User: How does an antibody grip a surface where small hydrophobic residues sit among charged glutamates? That is the problem at this largely helical site on a stress-response A/B barrel domain-containing protein from Micrococcales.

Target: MTLRHVVSWKLNGETREERDEQAARAIAAIEPLRESVPTVRALDVRRNELFDGDNFDVTLIADFDDAEGLAVYAGHSEHLPVVALMKQITAARAASDFTV

Starting Fv: VH: EVQLVQSGAEVKKPGSSVKVSCKASGYGFFLDIFSWVRQAPGQGLEWMGEIRLVVDFIYYAQKFQGRVTITADESTSTAYMELSSLRSEDTAVYYCARLSRRSRTYFEYWGQGTLVTVSS VL: NFMLTQPHSVSESPGKTVTISCTRSSGKVAYYYVQWYQQRPGSAPTTVIYRNKDRASGVPDRFSGSIDSSSNSASLTISGLKTEDEADYYCQSSALGVNARVFGGGTKLTVL

Predicted structure:
């Protein structure tokens, strides 16, 4: 049983260069969660490569065994600073959680 | 090779402040997390807080309730910890430590420690 | 908040095996990675184990880490004990919320 957590963000930088810097910081902040939170079974975070300006800029795909594992991740002390950063640098957020 | 070089020992009076520096060698300072850990004579390790430069975020341990200020200067690759309203029980060796870039779970590099003595 | 409880001291003879425990008071031990640090007198700590069981670079394989969900604890095991292993050992873990790092009280290992 795998619960898949998908989050996409639209970054709030006014230029492509600003959004590229924001994306690099987001990826650098998020990727280590793969190693630092035991309930994370898989984690991939990527910069959008097509239709810049239309598509969301960064997407996270993370897998958990169940909703309890996701809840531990969401409140984990390793995750909270990432939440704070993303609130500062994003204009929009979309999330979906489903079993695969 | 990464080195963390801390400022020298200090003797302080109760009620004053101390600011300890921690200069990191190597590249990529803005990628790093620097923690401050202290150890009173004959006692265990006590985490004080950390600055997470990638996310521009600072944790402070609840015990230090507004007495600790952690900062960093990217241009000099130096992290700082300032502890105010010093008491005799703040006498300790203060360490800076950098988390591993690989896992972010453990302190891979430690400074040499800075002895702060608080006495009247 | 939570606590990590370690025995104050342990001792064992060279060549034998010692286990140092680290019991977590609340929250499941499996949800928060445990690190182990070694500290010799007058020196800064060094990492021996991270992420429950991974050895830091240069740490011999006679050092091992484990967790046990039933007792809600972590353990550091040192086999083939050597006199140079005599040191203080600290476990460390994390929690939900703002106290990102908590150390156990430390265990003094004496090699007799």
């Amino acid at each position: 049983m795998t619960l898949r957590h998908v989050v996409s963000w639209k970054l709030n930088g006014e230029t492509r260069e600003e959004r590229d810097e924001q994306a690099a910081r987001a990826i650098a902040a998020i990727e280590p969660l793969r190693e630092s939170v035991p309930t994370v079974r898989a984690l991939d975070v990527r910069r959008n490569e097509l239709f810049d300006g239309d598509n969301f800029d960064v997407t996270l795909i993370a897998d958990f065994d169940d909703a309890e594992g996701l809840a531990v991740y969401a409140g984990h002390s390793e995750h909270l600073p990432v939440v704070a950063l993303m609130k500062q640098i994003t204009a929009a957020r979309a999330a979906s959680d489903f079993t695969v | 090779e990464v080195q963390l070089v801390q400022s020298g020992a200090e003797v302080k009076k109760p009620g004053s402040s101390v600011k300890v520096s921690c200069k990191a060698s190597g590249y990529g300072f803005f990628l790093d997390i620097f923690s401050w850990v202290r150890q009173a004579p004959g006692q265990g390790l006590e985490w004080m807080g950390e600055i997470r430069l990638v996310v521009d975020f600072i944790y402070y341990a609840q015990k230090f309730q507004g007495r600790v200020t952690i900062t960093a200067d990217e241009s000099t690759s130096t992290a700082y910890m300032e502890l105010s309203s010093l008491r005799s029980e703040d006498t300790a060796v203060y360490y800076c430590a950098r988390l591993s870039r690989r896992s972010r779970t453990y302190f891979e590099y430690w400074g040499q420690g800075t002895l702060v003595t608080v006495s009247s | 908040n939570f606590m990590l409880t370690q025995p104050h001291s342990v001792s064992e003879s060279p060549g034998k095996t010692v286990t140092i425990s680290c019991t977590r008071s609340s929250g499941k031990v499996a949800y928060y990675y445990v690190q182990w640090y070694q500290q010799r007198p007058g020196s800064a700590p060094t990492t021996v184990i991270y992420r429950n069981k991974d050895r830091a670079s240069g740490v011999p394989d006679r050092f091992s880490g484990s967790i046990d969900s039933s007792s809600n604890s972590a353990s550091l095991t040192i086999s083939g004990l050597k006199t140079e292993d005599e040191a203080d050992y600290y476990c460390q873990s994390s929690a939900l919320g703002v106290n990102a790092r908590v150390f156990g009280g430390g265990t003094k290992l004496t090699v007799l």

Expert: It has to cover nonpolar patches while leaving charged groups water or a partner. All structures and binding effects here are computed, and none is measured. Antibody residues carry HC (heavy chain) or LC (light chain), unprefixed residues are the target's, and numbering is sequential along each chain. Each variant is compared with the baseline, the best design so far.

User: LC Tyr33 rests against Ser36, Val37 and Pro38. Would LC Tyr33Thr likely compromise the antibody's hold?

Expert: Yes, the predicted hold is far weaker. The variant cannot be placed reliably, so its contacts are uncertain. Threonine is probably too short to replace the ring's packing.

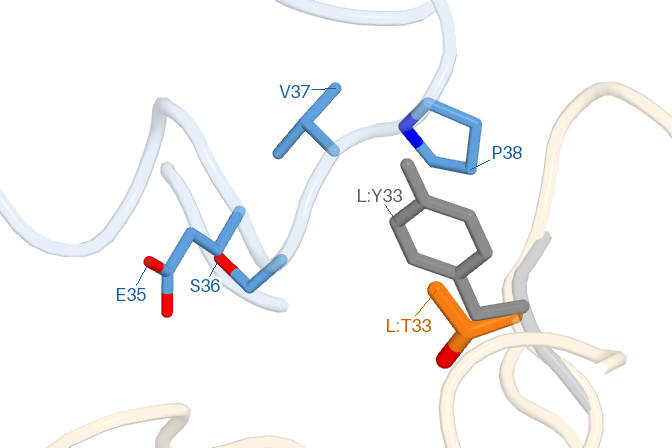
LC Tyr33Thr, with the old side chain gray, the new one orange, and target residues Glu35 through Pro38 blue. These views use one predicted model apiece and draw its polar contacts as dashes; the text follows the consensus of the predictions, so the two can differ.

User: HC Arg52 forms a salt bridge with Glu78 and touches Pro81. Tell me what HC Arg52Trp does to affinity.

Expert: It raises predicted affinity greatly, making this the baseline. Tryptophan lies against Glu78 and Pro81, where its broad ring probably fits better. HC Arg104 also gains a Glu78 salt bridge and a hydrogen bond to Ala29's backbone, while HC Arg102 packs against Glu35.

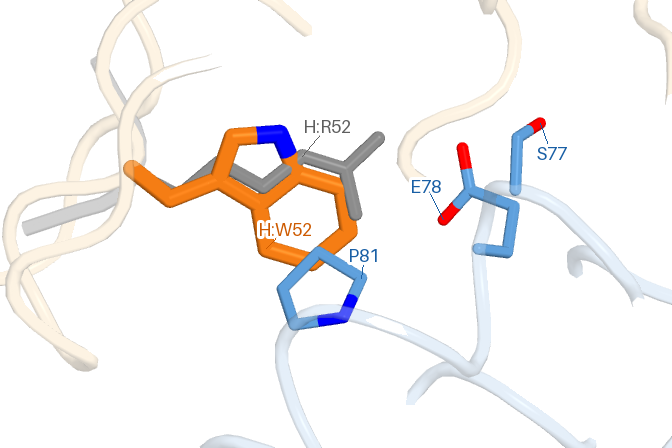
HC Arg52Trp beside Ser77, Glu78 and Pro81.

User: LC Ala100 grazes Ser77. I'm curious whether LC Ala100His leaves the target bound more firmly.

Expert: No, about as firmly, by prediction. Histidine hydrogen-bonds to Ser77 and touches Glu78, but losses may offset the gains: HC Arg104's salt bridge goes, as does a backbone hydrogen bond between LC Ala95 and Ser77.

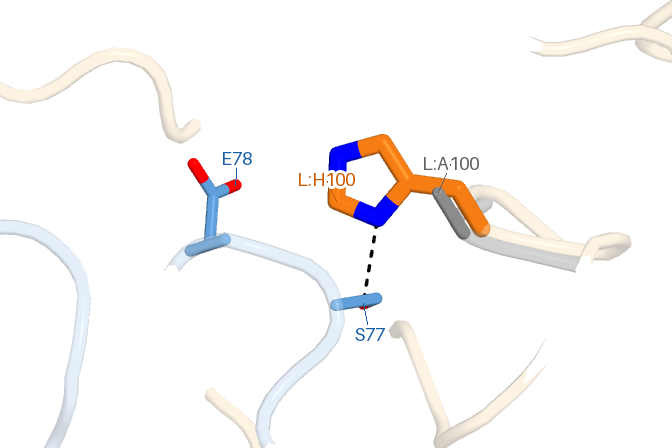
LC Ala100His beside Ser77 and Glu78.

User: HC Asp56 just reaches Arg25. Describe the change in predicted affinity from HC Asp56Tyr.

Expert: Predicted affinity holds steady. Tyrosine finds no lasting contact, suggesting that this position contributes little.

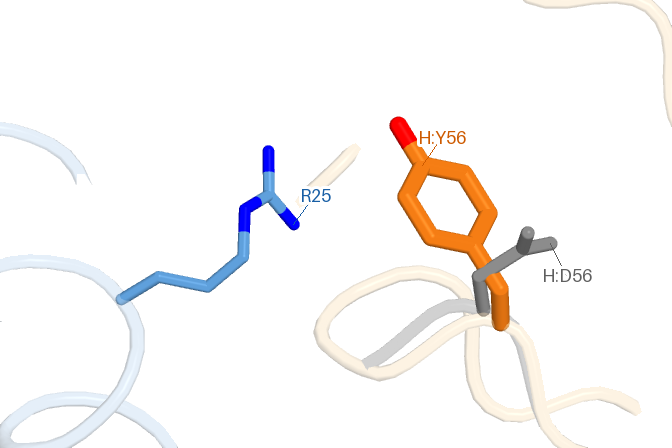
HC Asp56Tyr near Arg25.

User: HC Arg104 engages Ala29's backbone, Pro32 and Glu78. Would HC Arg104Leu likely loosen the hold?

Expert: Yes, the modelled loss is large. Leucine keeps the Pro32 contact, but its side chain can form neither the hydrogen bond nor the salt bridge, which probably explains the drop. HC Arg102 also stops packing against Glu35.

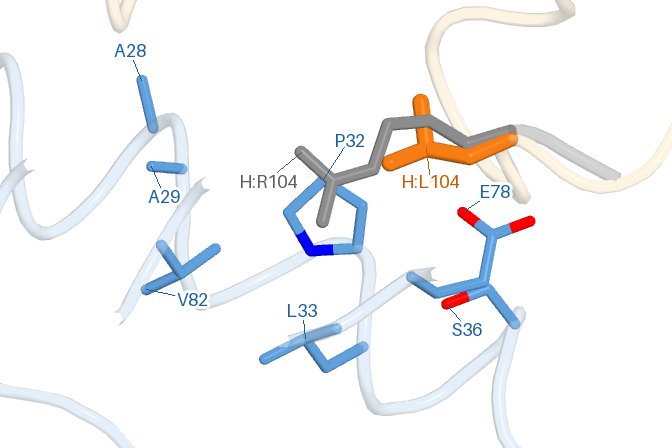
HC Arg104Leu among Ala28, Ala29, Pro32 and Glu78.

User: LC Tyr31 touches Thr39, Glu68 and Val72, and hydrogen-bonds to Glu68. What does LC Tyr31Asn do to affinity?

Expert: It leaves predicted affinity about unchanged. Asparagine retains only the Val72 contact, so the others appear dispensable.

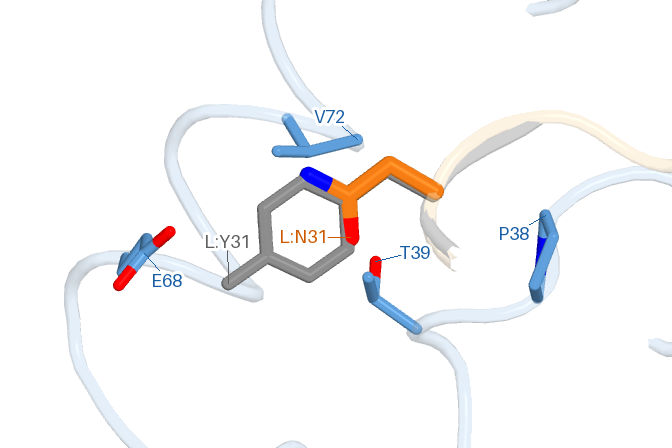
LC Tyr31Asn with Thr39, Glu68 and Val72.

User: HC Ser103 brushes Pro32, Glu35 and Ser36. Does HC Ser103Tyr leave the target more firmly bound?

Expert: No, computed binding is about as firm. Tyrosine leans on Glu35, while HC Arg104 trades its salt bridge for a hydrogen bond to Ala28's backbone and HC Arg102 loses its Glu35 packing. These changes may cancel.

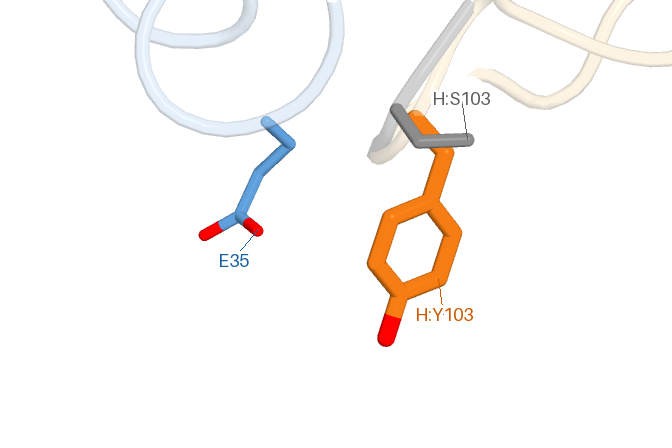
HC Ser103Tyr beside Glu35.

User: Back at LC Ala100, with its faint Ser77 contact, how does predicted affinity change with LC Ala100Arg?

Expert: Predicted affinity falls. Arginine hydrogen-bonds to Ser77 and pairs with Glu78, while HC Arg104's salt bridge and LC Ala95's backbone bond disappear. Histidine causes those losses without penalty, so the cost may come from crowding another positive charge near LC Arg101, already paired with Glu78.

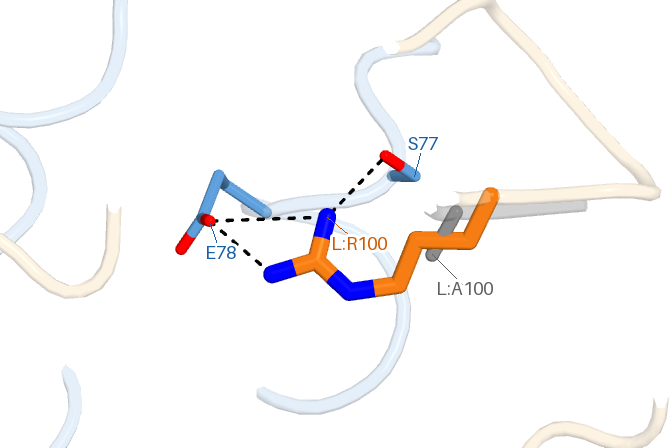
LC Ala100Arg beside Ser77 and Glu78.

User: Would HC Arg104Pro, replacing the arginine that spans Ala29, Pro32 and Glu78, likely compromise the hold?

Expert: Yes, a weaker hold is expected. Proline meets Pro32 and Ser36 but, like leucine, lacks the polar contacts. Packing alone seems insufficient here.

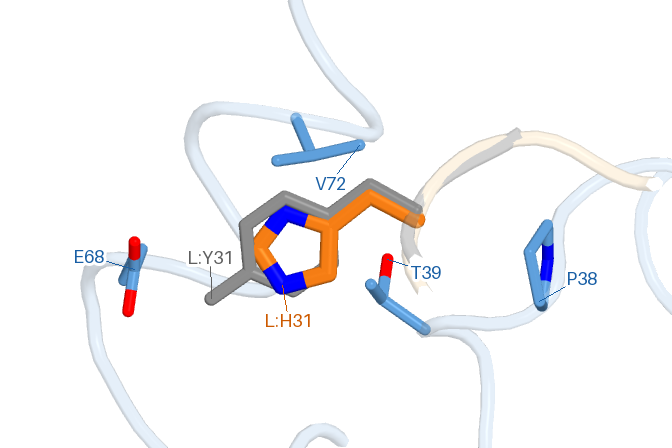
LC Tyr31His with Thr39, Glu68 and Val72.

User: To be sure of the order, that proline variant follows LC Tyr31His, which replaces the ring touching Thr39, Glu68 and Val72. What does the histidine do to affinity?

Expert: Predicted affinity stays about the same. Histidine touches all three without hydrogen-bonding to Glu68, again suggesting that bond matters little. Neither it nor HC Arg104Pro is carried forward.

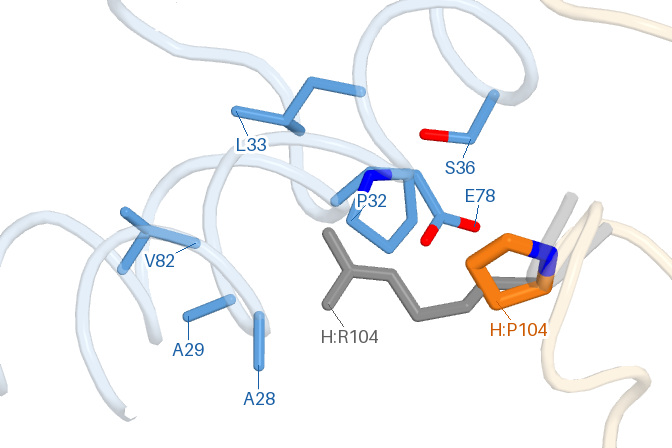
HC Arg104Pro among Ala29, Pro32, Ser36 and Glu78.

User: HC Ser103 only skims Pro32, Glu35 and Ser36. I wonder whether HC Ser103Asn binds the target more firmly.

Expert: No, about as firmly in the prediction. Asparagine settles against Glu35, which, as with tyrosine, apparently adds little.

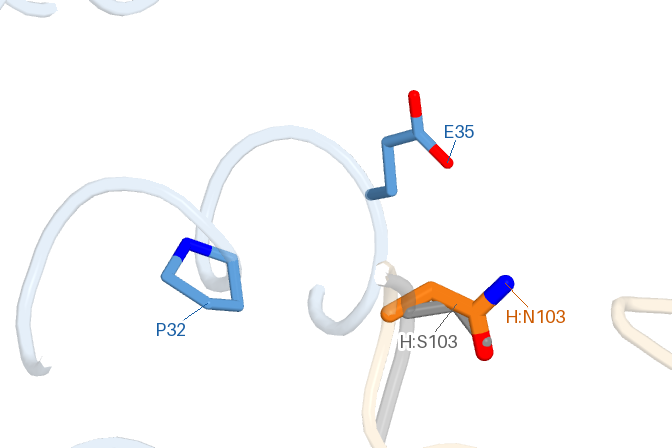
HC Ser103Asn near Pro32 and Glu35.

User: HC Arg102 lies against Glu35 and forms a salt bridge with it. Describe the effect of HC Arg102Lys.

Expert: Predicted affinity holds steady. Lysine only grazes Pro32 and Glu35. The lost bridge may matter little because LC Arg51 also pairs with Glu35.

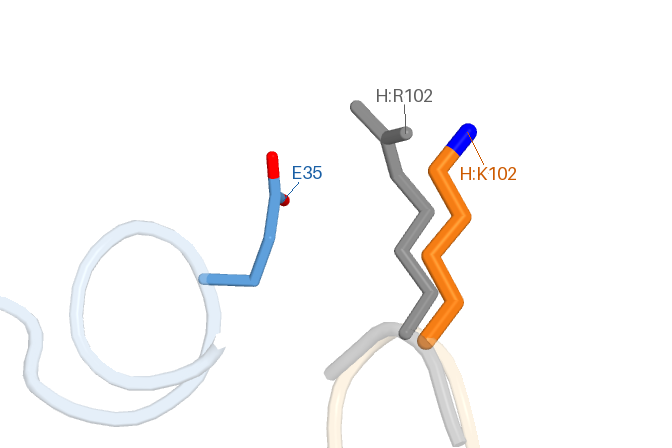
HC Arg102Lys beside Glu35.

User: LC Leu96 sits against Gly75. Would LC Leu96Ala likely weaken the hold?

Expert: Unlikely; the predicted hold tightens, and this becomes the baseline. Alanine just brushes Gly75, His76 and Ser77, and HC Arg102 loses its Glu35 packing. The contacts don't explain the gain, though a smaller side chain might relieve crowding.

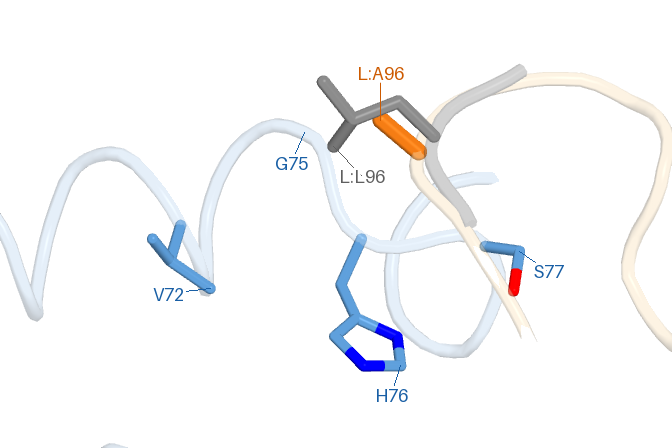
LC Leu96Ala near Gly75, His76 and Ser77.

User: LC Tyr32 rests on His76. Tell me what LC Tyr32Phe does to affinity.

Expert: It leaves computed affinity essentially unchanged. Phenylalanine keeps the His76 contact, so the hydroxyl seems unnecessary.

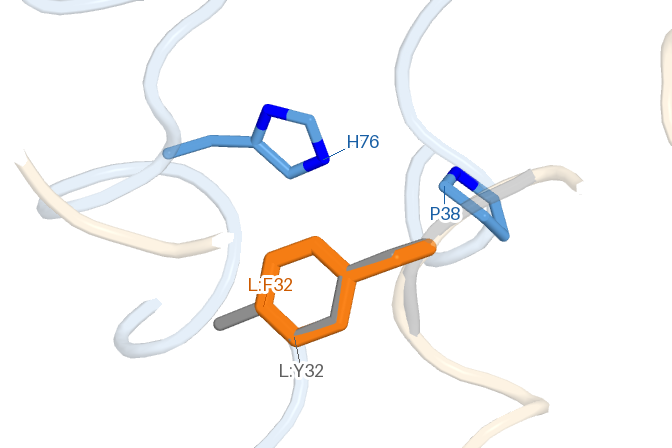
LC Tyr32Phe with Pro38 and His76.

User: HC Val54 hydrogen-bonds through its backbone to Arg25. Does HC Val54Leu leave the target bound more firmly?

Expert: Yes, more firmly by prediction, and the swap joins the baseline. Leucine keeps that bond and packs against Arg25, Ala28 and Ala29, while HC Ser103 gains contact with Glu35. The longer side chain probably covers the helix better.

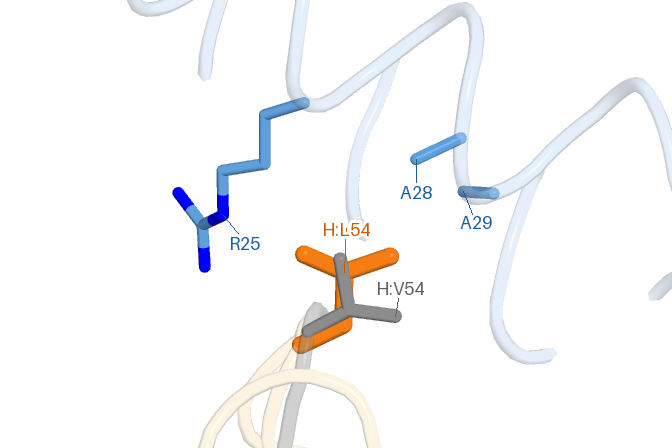
HC Val54Leu beside Arg25, Ala28 and Ala29.

User: HC Trp52 covers Glu78 and Pro81. Describe the change on reverting it with HC Trp52Arg.

Expert: Predicted affinity falls. Arginine restores the Glu78 salt bridge and touches Pro81, but HC Val55 loses its Pro81 contact. Both directions of this swap suggest that broad packing outweighs charge pairing here.

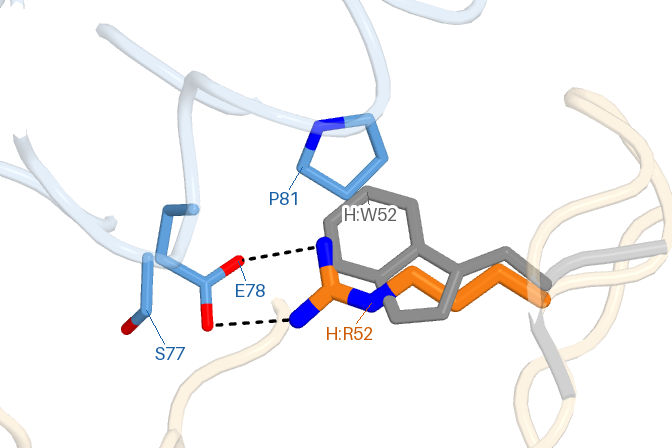
HC Trp52Arg beside Ser77, Glu78 and Pro81.

User: LC Ala30 hardly reaches Pro38. Would LC Ala30Thr likely compromise the hold?

Expert: Unlikely; the modelled hold stays about the same. Threonine also just skims Pro38, probably too lightly to matter.

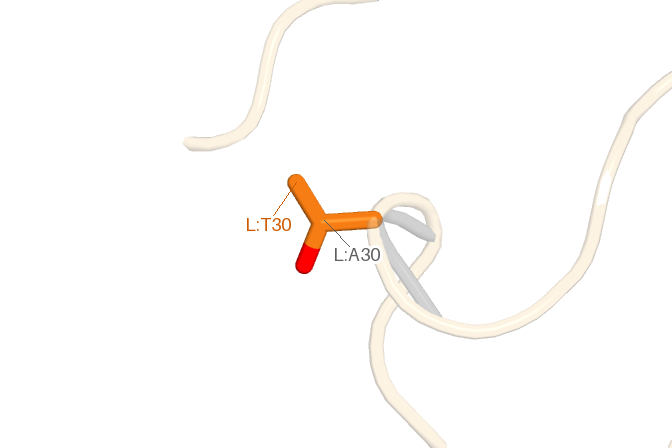
LC Ala30Thr, with no target residue close enough to draw.

User: Which design ranks best overall?

Expert: The one carrying HC Arg52Trp, LC Leu96Ala and HC Val54Leu. Its predicted binding is far better than the start's, and its interface is modelled with confidence.

Final Fv: VH: EVQLVQSGAEVKKPGSSVKVSCKASGYGFFLDIFSWVRQAPGQGLEWMGEIWLLVDFIYYAQKFQGRVTITADESTSTAYMELSSLRSEDTAVYYCARLSRRSRTYFEYWGQGTLVTVSS VL: NFMLTQPHSVSESPGKTVTISCTRSSGKVAYYYVQWYQQRPGSAPTTVIYRNKDRASGVPDRFSGSIDSSSNSASLTISGLKTEDEADYYCQSSAAGVNARVFGGGTKLTVL

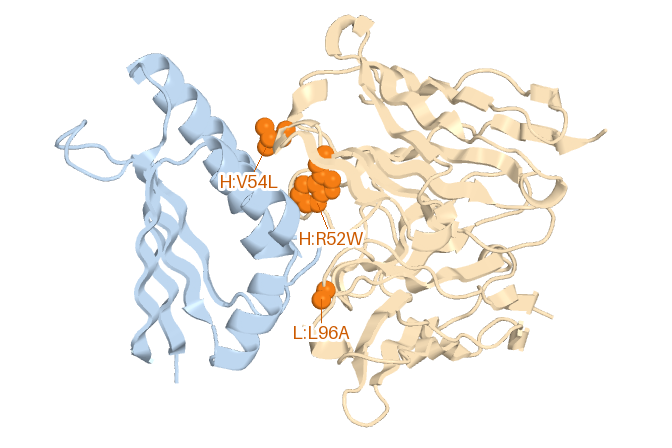
The final complex, with the target pale blue, the antibody pale orange, and side chains that differ from the start as orange spheres.

User: What does this target want from a binder?

Expert: The predictions favor nonpolar coverage: tryptophan at HC 52 over Glu78 and Pro81, leucine at HC 54 against Ala28 and Ala29, and tyrosine at LC 33 along Ser36 to Pro38. They also favor a small alanine at LC 96 and arginine at HC 104. In the final design that arginine hydrogen-bonds to the backbone of Ala28 and Ala29 without bridging to Glu78.

HC Val55, HC Phe57 and HC Tyr59 surround Pro81, while LC Lys28, LC Arg51 and LC Arg101 pair with Glu68, Glu35 and Glu78 respectively, though no variant tests them. LC 30 to 32 and HC 56, 102 and 103 tolerate the swaps tried.

The predictions disfavor threonine at LC 33, leucine or proline at HC 104, and arginine at HC 52 or LC 100, even though both arginines form a salt bridge with Glu78.